# Antibody Substitutions Against a Phosphotransferase Enzyme IIA

The target was the lichenan-specific phosphotransferase enzyme IIA component from Bacillota.

Target sequence: MEILSMEQIVMELVVNGGNARSKAMAAIKAAKGGDFELAKEKIKEANEALNKAHDFQTSLIQKEAAGESLEISLLMVHAQDHLMNAMTVRDLAKEMVSMYEEFRK

Starting antibody Fv, heavy (H:) and light (L:) chains, each numbered sequentially: VH: QVQLVQSGAEVKKPGASVKVSCKASGYIFLFSIIHWVRQAPGQGLEWMGYINNLFNETKYAQNFQDRVTMTRDTSISTAYMELSRLRSDDTAVYYCARENLEVAYGGGFDYWGQGTTVTVSS VL: DIVMSQSPSSLSASVGDRVTITCKSSQSIYDKYSKNTLLAWYQQKPGKSPKLLIYWASELQSGVPDRFSGSGSGTDFTLTISSLQPEDFATYYCQQSYDGVTFGQGTKLEIK

The predicted pose of the binder on its target:
């Protein structure tokens, strides 16, 4: 991973967080319609987006560890909150997919 | 309540320039890309370019590369499109449209301005 | 430039009919990093701004009735209206956003 600017990291957190959240919501829709293979695929895609976002967070942590004095900005706080919300939505979507699947047995 | 509100209709002579504004509200302007799309009377949609509000970076369609400038003012959440050296075939409705980076990157344009009619006539 | 070809250019159908509109891209518009196909469908009524219906080829935009659906992959894409309603009279556009943005030429849907 190349060293990225703060704005680049913020952008990647926001984009990957948003994509993960949208994929998680799509998984719930698929499960409501009884397509559990698609639902599980959408959860996998959400996980992949969250993993990409984690890699960009790691880049920021590495910059701090290398001695850079990083200012906390409202943009970074928002991006971090957005990502954490996406993780929560992904976790709940997994439970909802499982619930829909159990109810159809 | 996401809104994109555009400036009013314009009548221009060939060779002039026009600058259309697009004021955004109801969301974080910096986390969006504003696209500009025009539609000539009776015709389809033609993409002109975009501005990434966070990076202040632009990309223009090849047909407009030498005549269009897209800018933004983050303090008033407003994007601008300026088209120069106008000719009669630039008569169209000009739209701004949002690509929301917080929801679905590459996910299409979920909100559109009301359109600005630009008429170029001698 | 990626060319987006829609067919048909126009069609007429009755309320309750199943309607299919196709769109073909001149190359793949699949983004391997996001694992999304960057294809959207829009509805436009006369005198109005376009309205997003479908994004990522198959995802239904919030607030859009579920009689609308999108499918396809690679270069061949389809918008389906499962049971046509009177308010579906409009022109429909596909759009790629993989390399710049390109719209299809539009499909005018008339209701008999």
């Amino acid at each position: 991973m190349e060293i990225l600017s703060m704005e680049q990291i913020v952008m990647e957190l926001v984009v990957n967080g948003g994509n993960a959240r949208s994929k998680a919501m799509a998984a719930i829709k698929a499960a409501k319609g009884g397509d559990f293979e698609l639902a599980k695929e959408k959860i996998k895609e959400a996980n992949e987006a969250l993993n990409k976002a984690h890699d960009f967070q790691t880049s920021l942590i590495q910059k701090e560890a290398a001695g850079e004095s990083l200012e906390i900005s409202l943009l970074m706080v928002h991006a971090q909150d957005h990502l954490m919300n996406a993780m929560t939505v992904r976790d709940l979507a997994k439970e909802m997919v499982s619930m829909y699947e159990e109810f159809r047995k | 309540q996401v809104q994109l509100v555009q400036s009013g209709a314009e009548v221009k002579k060939p060779g002039a320039s026009v600058k259309v504004s697009c004021k955004a509200s109801g969301y974080i302007f910096l986390f969006s890309i504003i696209h500009w799309v025009r539609q000539a009377p009776g015709q389809g949609l033609e993409w002109m370019g975009y501005i990434n509000n966070l990076f202040n970076e632009t990309k223009y369609a090849q047909n407009f590369q030498d005549r269009v400038t897209m800018t933004r003012d983050t303090s008033i959440s407003t994007a601008y499109m300026e088209l120069s050296r106008l000719r009669s075939d630039d008569t169209a409705v000009y739209y701004c449209a949002r690509e929301n980076l917080e929801v679905a990157y590459g996910g299409g344009f979920d909100y559109w301005g009301q359109g600005t009619t630009v008429t170029v006539s001698s | 430039d990626i060319v987006m070809s829609q067919s048909p250019s126009s069609l007429s159908a009755s309320v309750g009919d199943r309607v299919t509109i196709t769109c073909k891209s001149s190359q793949s518009i699949y983004d391997k990093y996001s694992k999304n196909t960057l294809l959207a469908w829009y509805q436009q009524k006369p005198g109005k701004s376009p309205k997003l219906l479908i994004y990522w080829a198959s995802e239904l935009q919030s607030g859009v009735p579920d009689r609308f659906s999108g499918s396809g992959s690679g270069t061949d894409f389809t918008l389906t209206i499962s049971s046509l309603q009177p308010e579906d009279f409009a022109t429909y556009y596909c759009q790629q956003s993989y390399d710049g943005v390109t719209f299809g030429q539009g499909t005018k849907l008339e209701i008999k």

Every structure and binding effect described here was predicted by computation, not measured.

## 1. H:p.Glu102Phe

In the third heavy-chain loop, H:Glu102 lay against the target's Val14 and His78 (target residues carry no prefix). It formed a hydrogen bond with His78 and a backbone hydrogen bond with His82. With phenylalanine in its place, predicted binding deteriorated sharply versus the starting design, which remained the parent sequence.

The mutant could not be placed reliably on the target. A bulky ring unable to reproduce glutamate's hydrogen bonding was probably a poor match for this histidine-lined site.

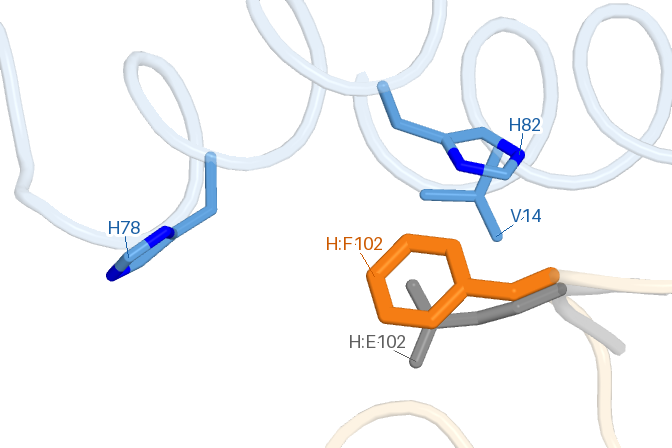
H:p.Glu102Phe, with the old side chain gray, the new one orange, and target Val14, His78 and His82 blue. These views use one predicted model apiece and draw its polar contacts as dashes; the text counts only contacts that most of the models share.

## 2. H:p.Glu102Tyr and H:p.Val103Tyr

The binder was changed by placing tyrosines at H:Glu102, the partner of both histidines, and H:Val103, which had a backbone hydrogen bond with Ser22. What followed for predicted binding was severe impairment, and neither substitution was kept.

Again no dependable binding geometry emerged. The two large rings may have crowded the loop, although their effects could not be separated.

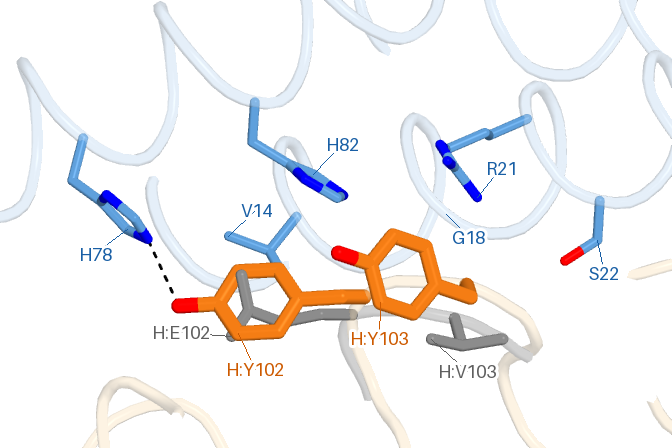
H:p.Glu102Tyr and H:p.Val103Tyr with target Val14, Gly18, Arg21, Ser22, His78 and His82.

## 3. H:p.Val103His and H:p.Ala104Asn

H:Val103 had its backbone bond with Ser22, while H:Ala104 only grazed Asn19 and Ser22. When histidine and asparagine were introduced, predicted binding improved, and this mutant became the parent sequence.

H:His103 merely brushed Arg21 and His82, but H:Asn104 hydrogen-bonded to Ser22. Contact with Met11 passed from H:Leu101 to H:Tyr105. Pairing an amide with the serine hydroxyl plausibly helped, though neither substitution was tested alone.

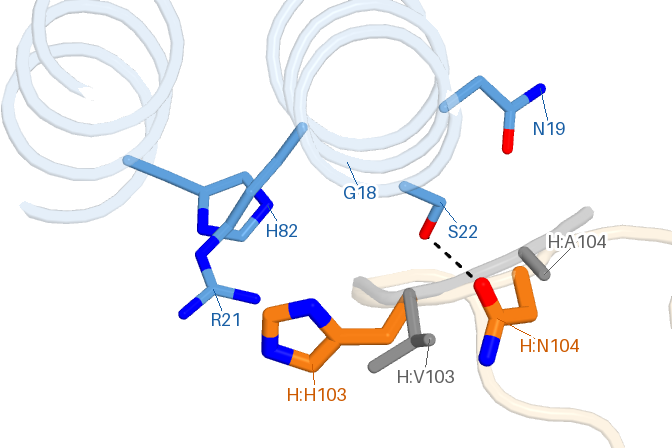
H:p.Val103His and H:p.Ala104Asn with target Gly18, Asn19, Arg21, Ser22 and His82.

## 4. L:p.Lys35Met and L:p.Glu59Val

In the first light-chain loop, L:Lys35 made a salt bridge with Glu48 and a backbone hydrogen bond with Lys23. In the second, L:Glu59 skimmed Ala26 and Lys42. The mutant's computed binding was about equal to that of the parent sequence, which was retained.

L:Met35 kept the backbone bond and rested against Glu45 and Glu48, whereas L:Val59 found no lasting partner. Asn19 exchanged contacts with H:Tyr105 and L:Trp56 for hydrogen bonds with L:Ser34 and L:Asn36. The salt bridge seemed dispensable, or its loss was offset.

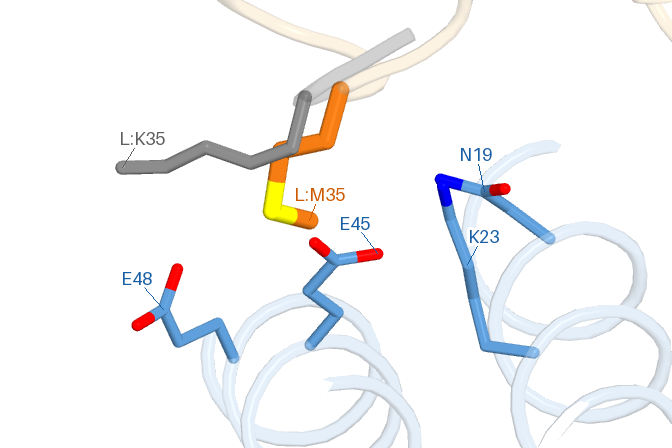
L:p.Lys35Met with target Asn19, Lys23, Glu45 and Glu48.

## 5. H:p.Leu54Ile and H:p.Leu101Trp

H:Leu54, in the second heavy-chain loop, touched Met11, and H:Leu101 touched Val15. With isoleucine and tryptophan, the modelled binder appeared to bind less tightly, and both were dropped.

H:Ile54 met Glu7 instead, while H:Trp101 spread across Met11, Val14 and Val15. H:His103 gained a backbone bond with Ser22, but H:Glu102 no longer packed against His78. The indole may have gained its coverage by disturbing that neighbor, although the branched isoleucine could also have been responsible.

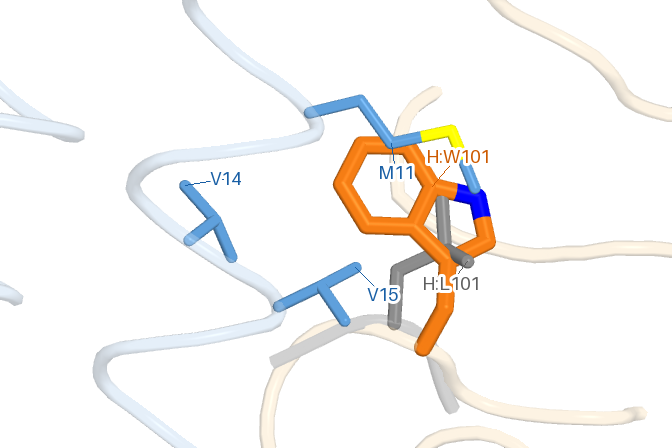
H:p.Leu101Trp with target Met11, Val14 and Val15.

## 6. H:p.Glu102Leu and L:p.Leu60Tyr

H:Glu102 engaged Val14, His78 and His82, whereas L:Leu60, in the second light-chain loop, scarcely reached Lys29. As a variant of the parent sequence, this mutant was a weaker predicted binder and was set aside.

H:Leu102 stayed against Val14 and kept the backbone bond with His82, but lost His78. L:Tyr60 settled against Lys29, and H:Tyr105 lost a backbone bond with Asn19. Leucine apparently fitted where aromatic rings had not, but its inability to hydrogen-bond to His78 probably contributed to the decline.

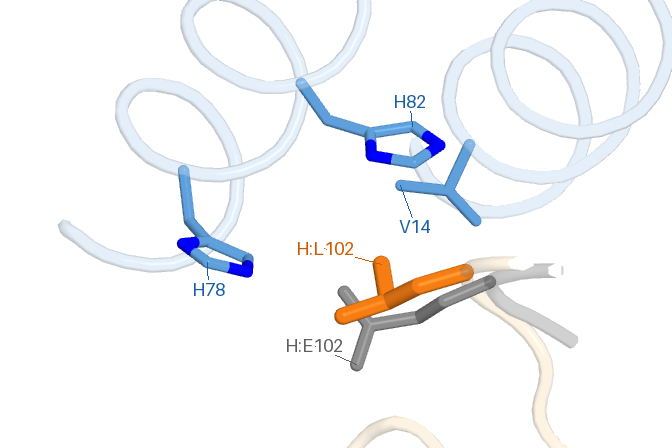
H:p.Glu102Leu with target Val14, His78 and His82.

## 7. H:p.Phe31Leu

In the first heavy-chain loop, H:Phe31 contacted Val10, Val14, Leu75 and His78. On substitution with leucine, predicted binding improved over the parent sequence, and the change was carried forward.

H:Leu31 retained only Leu75. However, H:Leu54 gained Val10 and H:Leu101 regained Met11, while H:Tyr105 lost its backbone bond with Asn19. The smaller side chain may have let neighboring loops settle onto the hydrophobic helix surface, an effect its own contacts would not reveal.

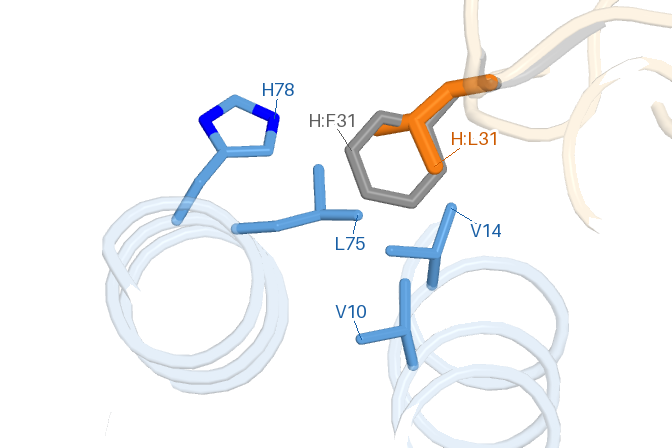
H:p.Phe31Leu with target Val10, Val14, Leu75 and His78.

## 8. H:p.Tyr105Thr

Threonine replaced H:Tyr105, which lay against Met11 and Val15 from the third heavy-chain loop. The predicted consequence was a large impairment of binding, so tyrosine stayed.

H:Thr105 made no persistent contact. H:Asn104 traded its hydrogen bond to Ser22 for a backbone one, and H:Leu31 reached Val14. Threonine was probably too short to cover the nonpolar patch beneath the ring.

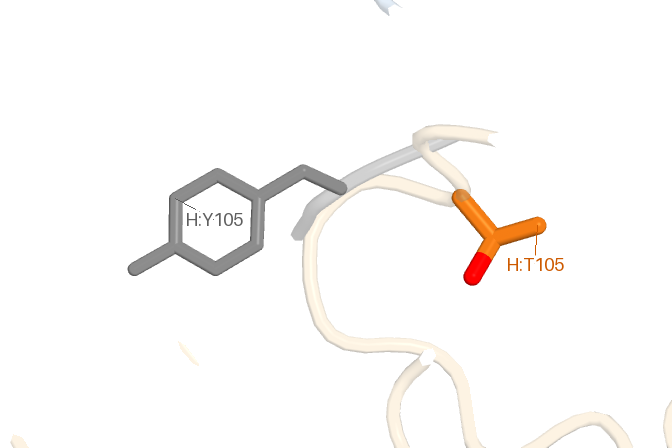
H:p.Tyr105Thr, with the old binder laid onto the new pose and no target residue close enough to draw.

## 9. H:p.Leu30Ile

H:Leu30, in the first heavy-chain loop, made only glancing contact with Leu75. When isoleucine was introduced, predicted binding held steady, and the parent sequence was kept.

H:Ile30 sat more fully against Leu75, with no changes elsewhere. Exchanging one hydrophobic isomer for another seemed to matter little here.

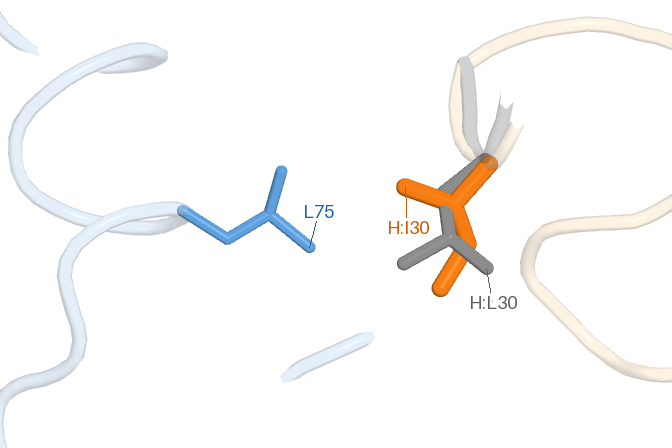
H:p.Leu30Ile with target Leu75.

## 10. H:p.Leu31Val and H:p.Glu102Arg

H:Leu31 touched Leu75, while H:Glu102 touched Val14 and hydrogen-bonded with both histidines. Computed binding for the mutant was far worse than for the parent sequence, and it was discarded.

No trustworthy pose was available to show new contacts. Arginine reversed the charge and lengthened the side chain at an already sensitive position, making it the likelier cause, but a cost from valine could not be excluded.

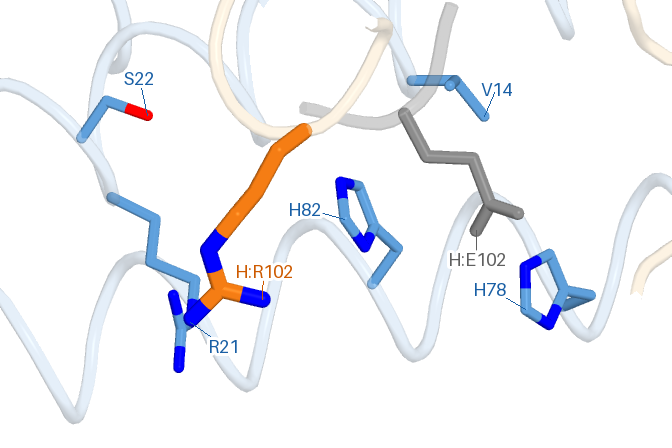
H:p.Glu102Arg, laid onto the earlier design's pose, with target Val14, Arg21, Ser22, His78 and His82.

## 11. H:p.Phe55Leu

H:Phe55, in the second heavy-chain loop, rested on Glu7, Gln8 and Met11. With leucine, the binder was predicted to hold the target more tightly, and this mutant became the parent sequence.

H:Leu55 kept the same partners. Farther away, L:Lys35 picked up Glu45 and a backbone bond with Lys23, while H:Leu101 lost Met11, L:Trp56 lost Asn19, and L:Glu59 lost a salt bridge with Lys42. Leucine may have fitted the helix more comfortably, but these mixed changes did not clearly explain the gain.

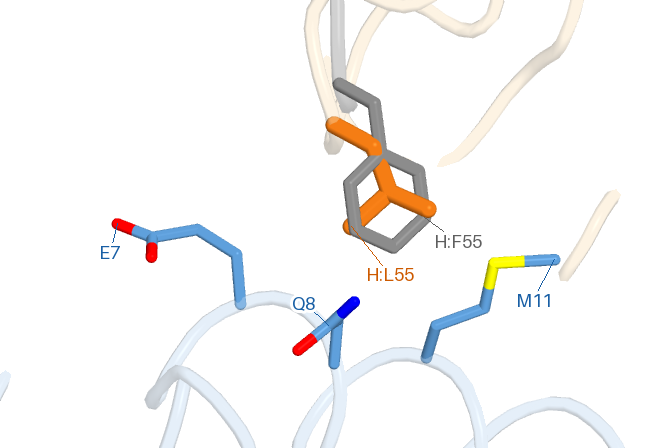
H:p.Phe55Leu with target Glu7, Gln8 and Met11.

## 12. H:p.Ile28Thr and L:p.Asn36Gln

In the first loops of their chains, H:Ile28 leaned on His78 and L:Asn36 hydrogen-bonded to Asn19 and Lys23. The mutant was a weaker predicted binder than the parent sequence and was not adopted.

H:Thr28 had no stable contact, and L:Gln36 touched Lys23 without either hydrogen bond. The backbone bonds of neighboring L:Ser34 and L:Lys35 also disappeared, although H:Tyr105 and L:Trp56 regained Asn19. Lost hydrophobic cover, an overlong amide, or both could have accounted for the result.

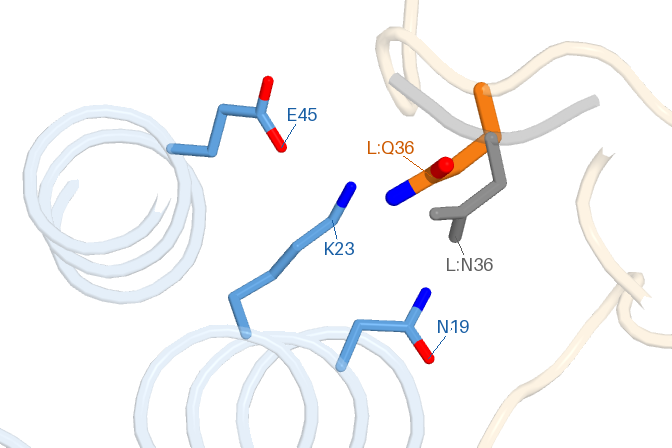
L:p.Asn36Gln with target Asn19, Lys23 and Glu45.

## 13. H:p.Tyr105Ile and L:p.Tyr33Arg

H:Tyr105 covered Met11 and Val15. In the first light-chain loop, L:Tyr33 hydrogen-bonded to Glu12 and Asn16, and engaged Lys52 through both packing and a backbone bond. With both replaced, predicted binding deteriorated versus the parent sequence, so the tyrosines remained.

H:Ile105 reached only Val15, and L:Arg33 kept only the backbone bond. Isoleucine presumably lacked the ring's reach, while arginine may have been poorly suited to lie beside the positive Lys52. Their shares of the loss were unresolved.

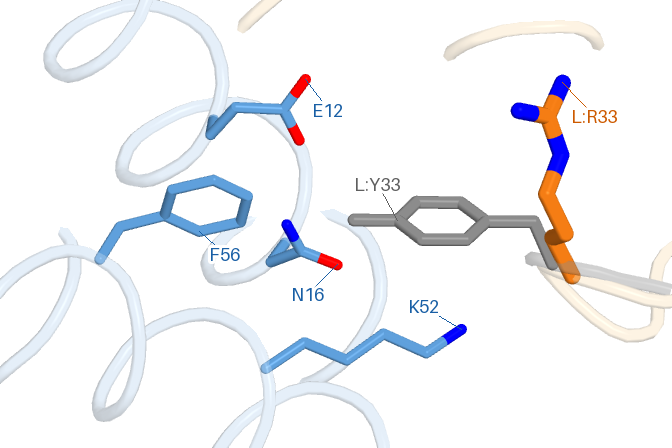
L:p.Tyr33Arg with target Glu12, Asn16, Lys52 and Phe56.

## 14. L:p.Lys35Arg

Arginine replaced L:Lys35, which touched Glu45, formed a salt bridge with Glu48 and had a backbone bond with Lys23. No appreciable net effect on predicted binding followed, and lysine was retained.

L:Arg35 reproduced all these interactions, suggesting that either long, positive side chain suited this acidic patch.

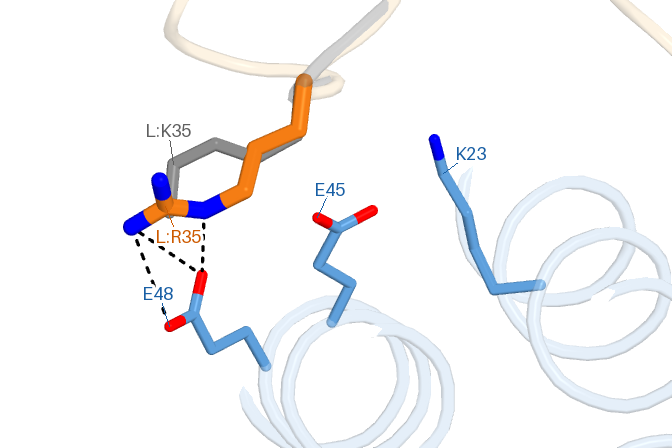
L:p.Lys35Arg with target Lys23, Glu45 and Glu48.

## 15. H:p.Leu55Tyr

H:Leu55 lay against Glu7, Gln8 and Met11. When tyrosine was introduced into the parent sequence, predicted binding declined, and leucine stayed.

H:Tyr55 touched the same residues, but L:Lys35 lost Glu45 and L:Asn36 lost its hydrogen bond to Asn19. Both aromatic residues tried here trailed leucine, so a ring may have subtly altered how the whole antibody sat.

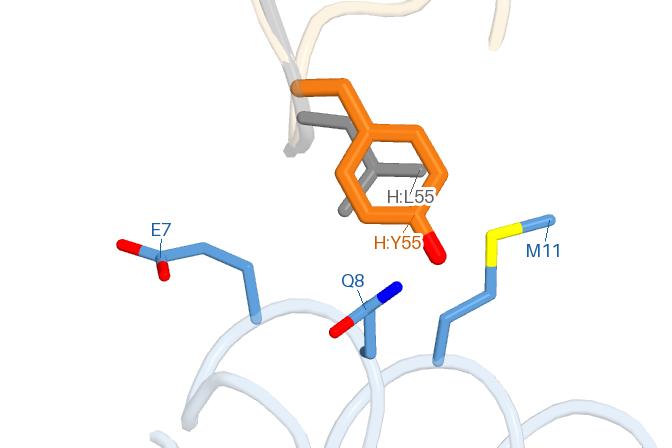
H:p.Leu55Tyr with target Glu7, Gln8 and Met11.

## The resulting design

The best design was mutant 11, which combined H:p.Phe31Leu, H:p.Phe55Leu, H:p.Val103His and H:p.Ala104Asn. Its interface was modelled with confidence, and its predicted binding was far better than that of the starting design.

Final sequence: VH: QVQLVQSGAEVKKPGASVKVSCKASGYIFLLSIIHWVRQAPGQGLEWMGYINNLLNETKYAQNFQDRVTMTRDTSISTAYMELSRLRSDDTAVYYCARENLEHNYGGGFDYWGQGTTVTVSS VL: DIVMSQSPSSLSASVGDRVTITCKSSQSIYDKYSKNTLLAWYQQKPGKSPKLLIYWASELQSGVPDRFSGSGSGTDFTLTISSLQPEDFATYYCQQSYDGVTFGQGTKLEIK

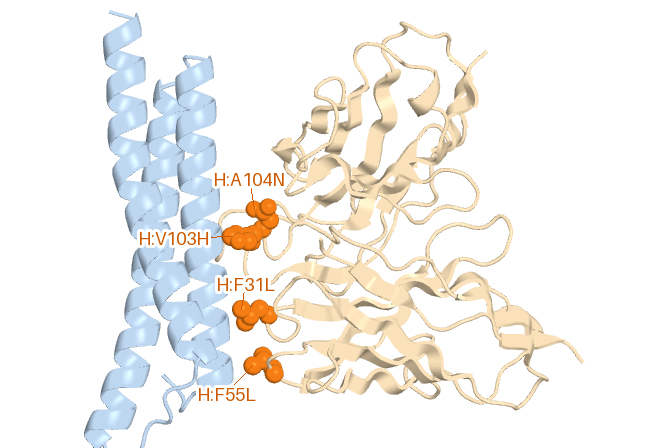
The final complex, with the target pale blue, the binder pale orange, and side chains that differ from the start as orange spheres.

## What the predictions favored

On this helical surface, the predictions favored moderately sized aliphatic side chains from the first two heavy-chain loops. Leucine was preferred to aromatic residues at H:31, against Leu75, and at H:55, against Glu7, Gln8 and Met11. In the third loop, they favored glutamate at H:102 to hydrogen-bond with His78 and tyrosine at H:105 to cover Met11 and Val15. H:His103 and H:Asn104 were favored as a pair, with the asparagine bonding to Ser22.

Evidence from double mutants alone also supported keeping hydrophobic H:Ile28, H:Leu54 and H:Leu101, along with the hydrogen-bonding L:Tyr33 and L:Asn36. Positions H:30, L:35 and L:59 tolerated the substitutions tried.

The predictions argued most strongly against aromatic or positively charged residues at H:102 and a short polar residue at H:105. Added bulk was no dependable route to better predicted binding, even where it touched more of the target.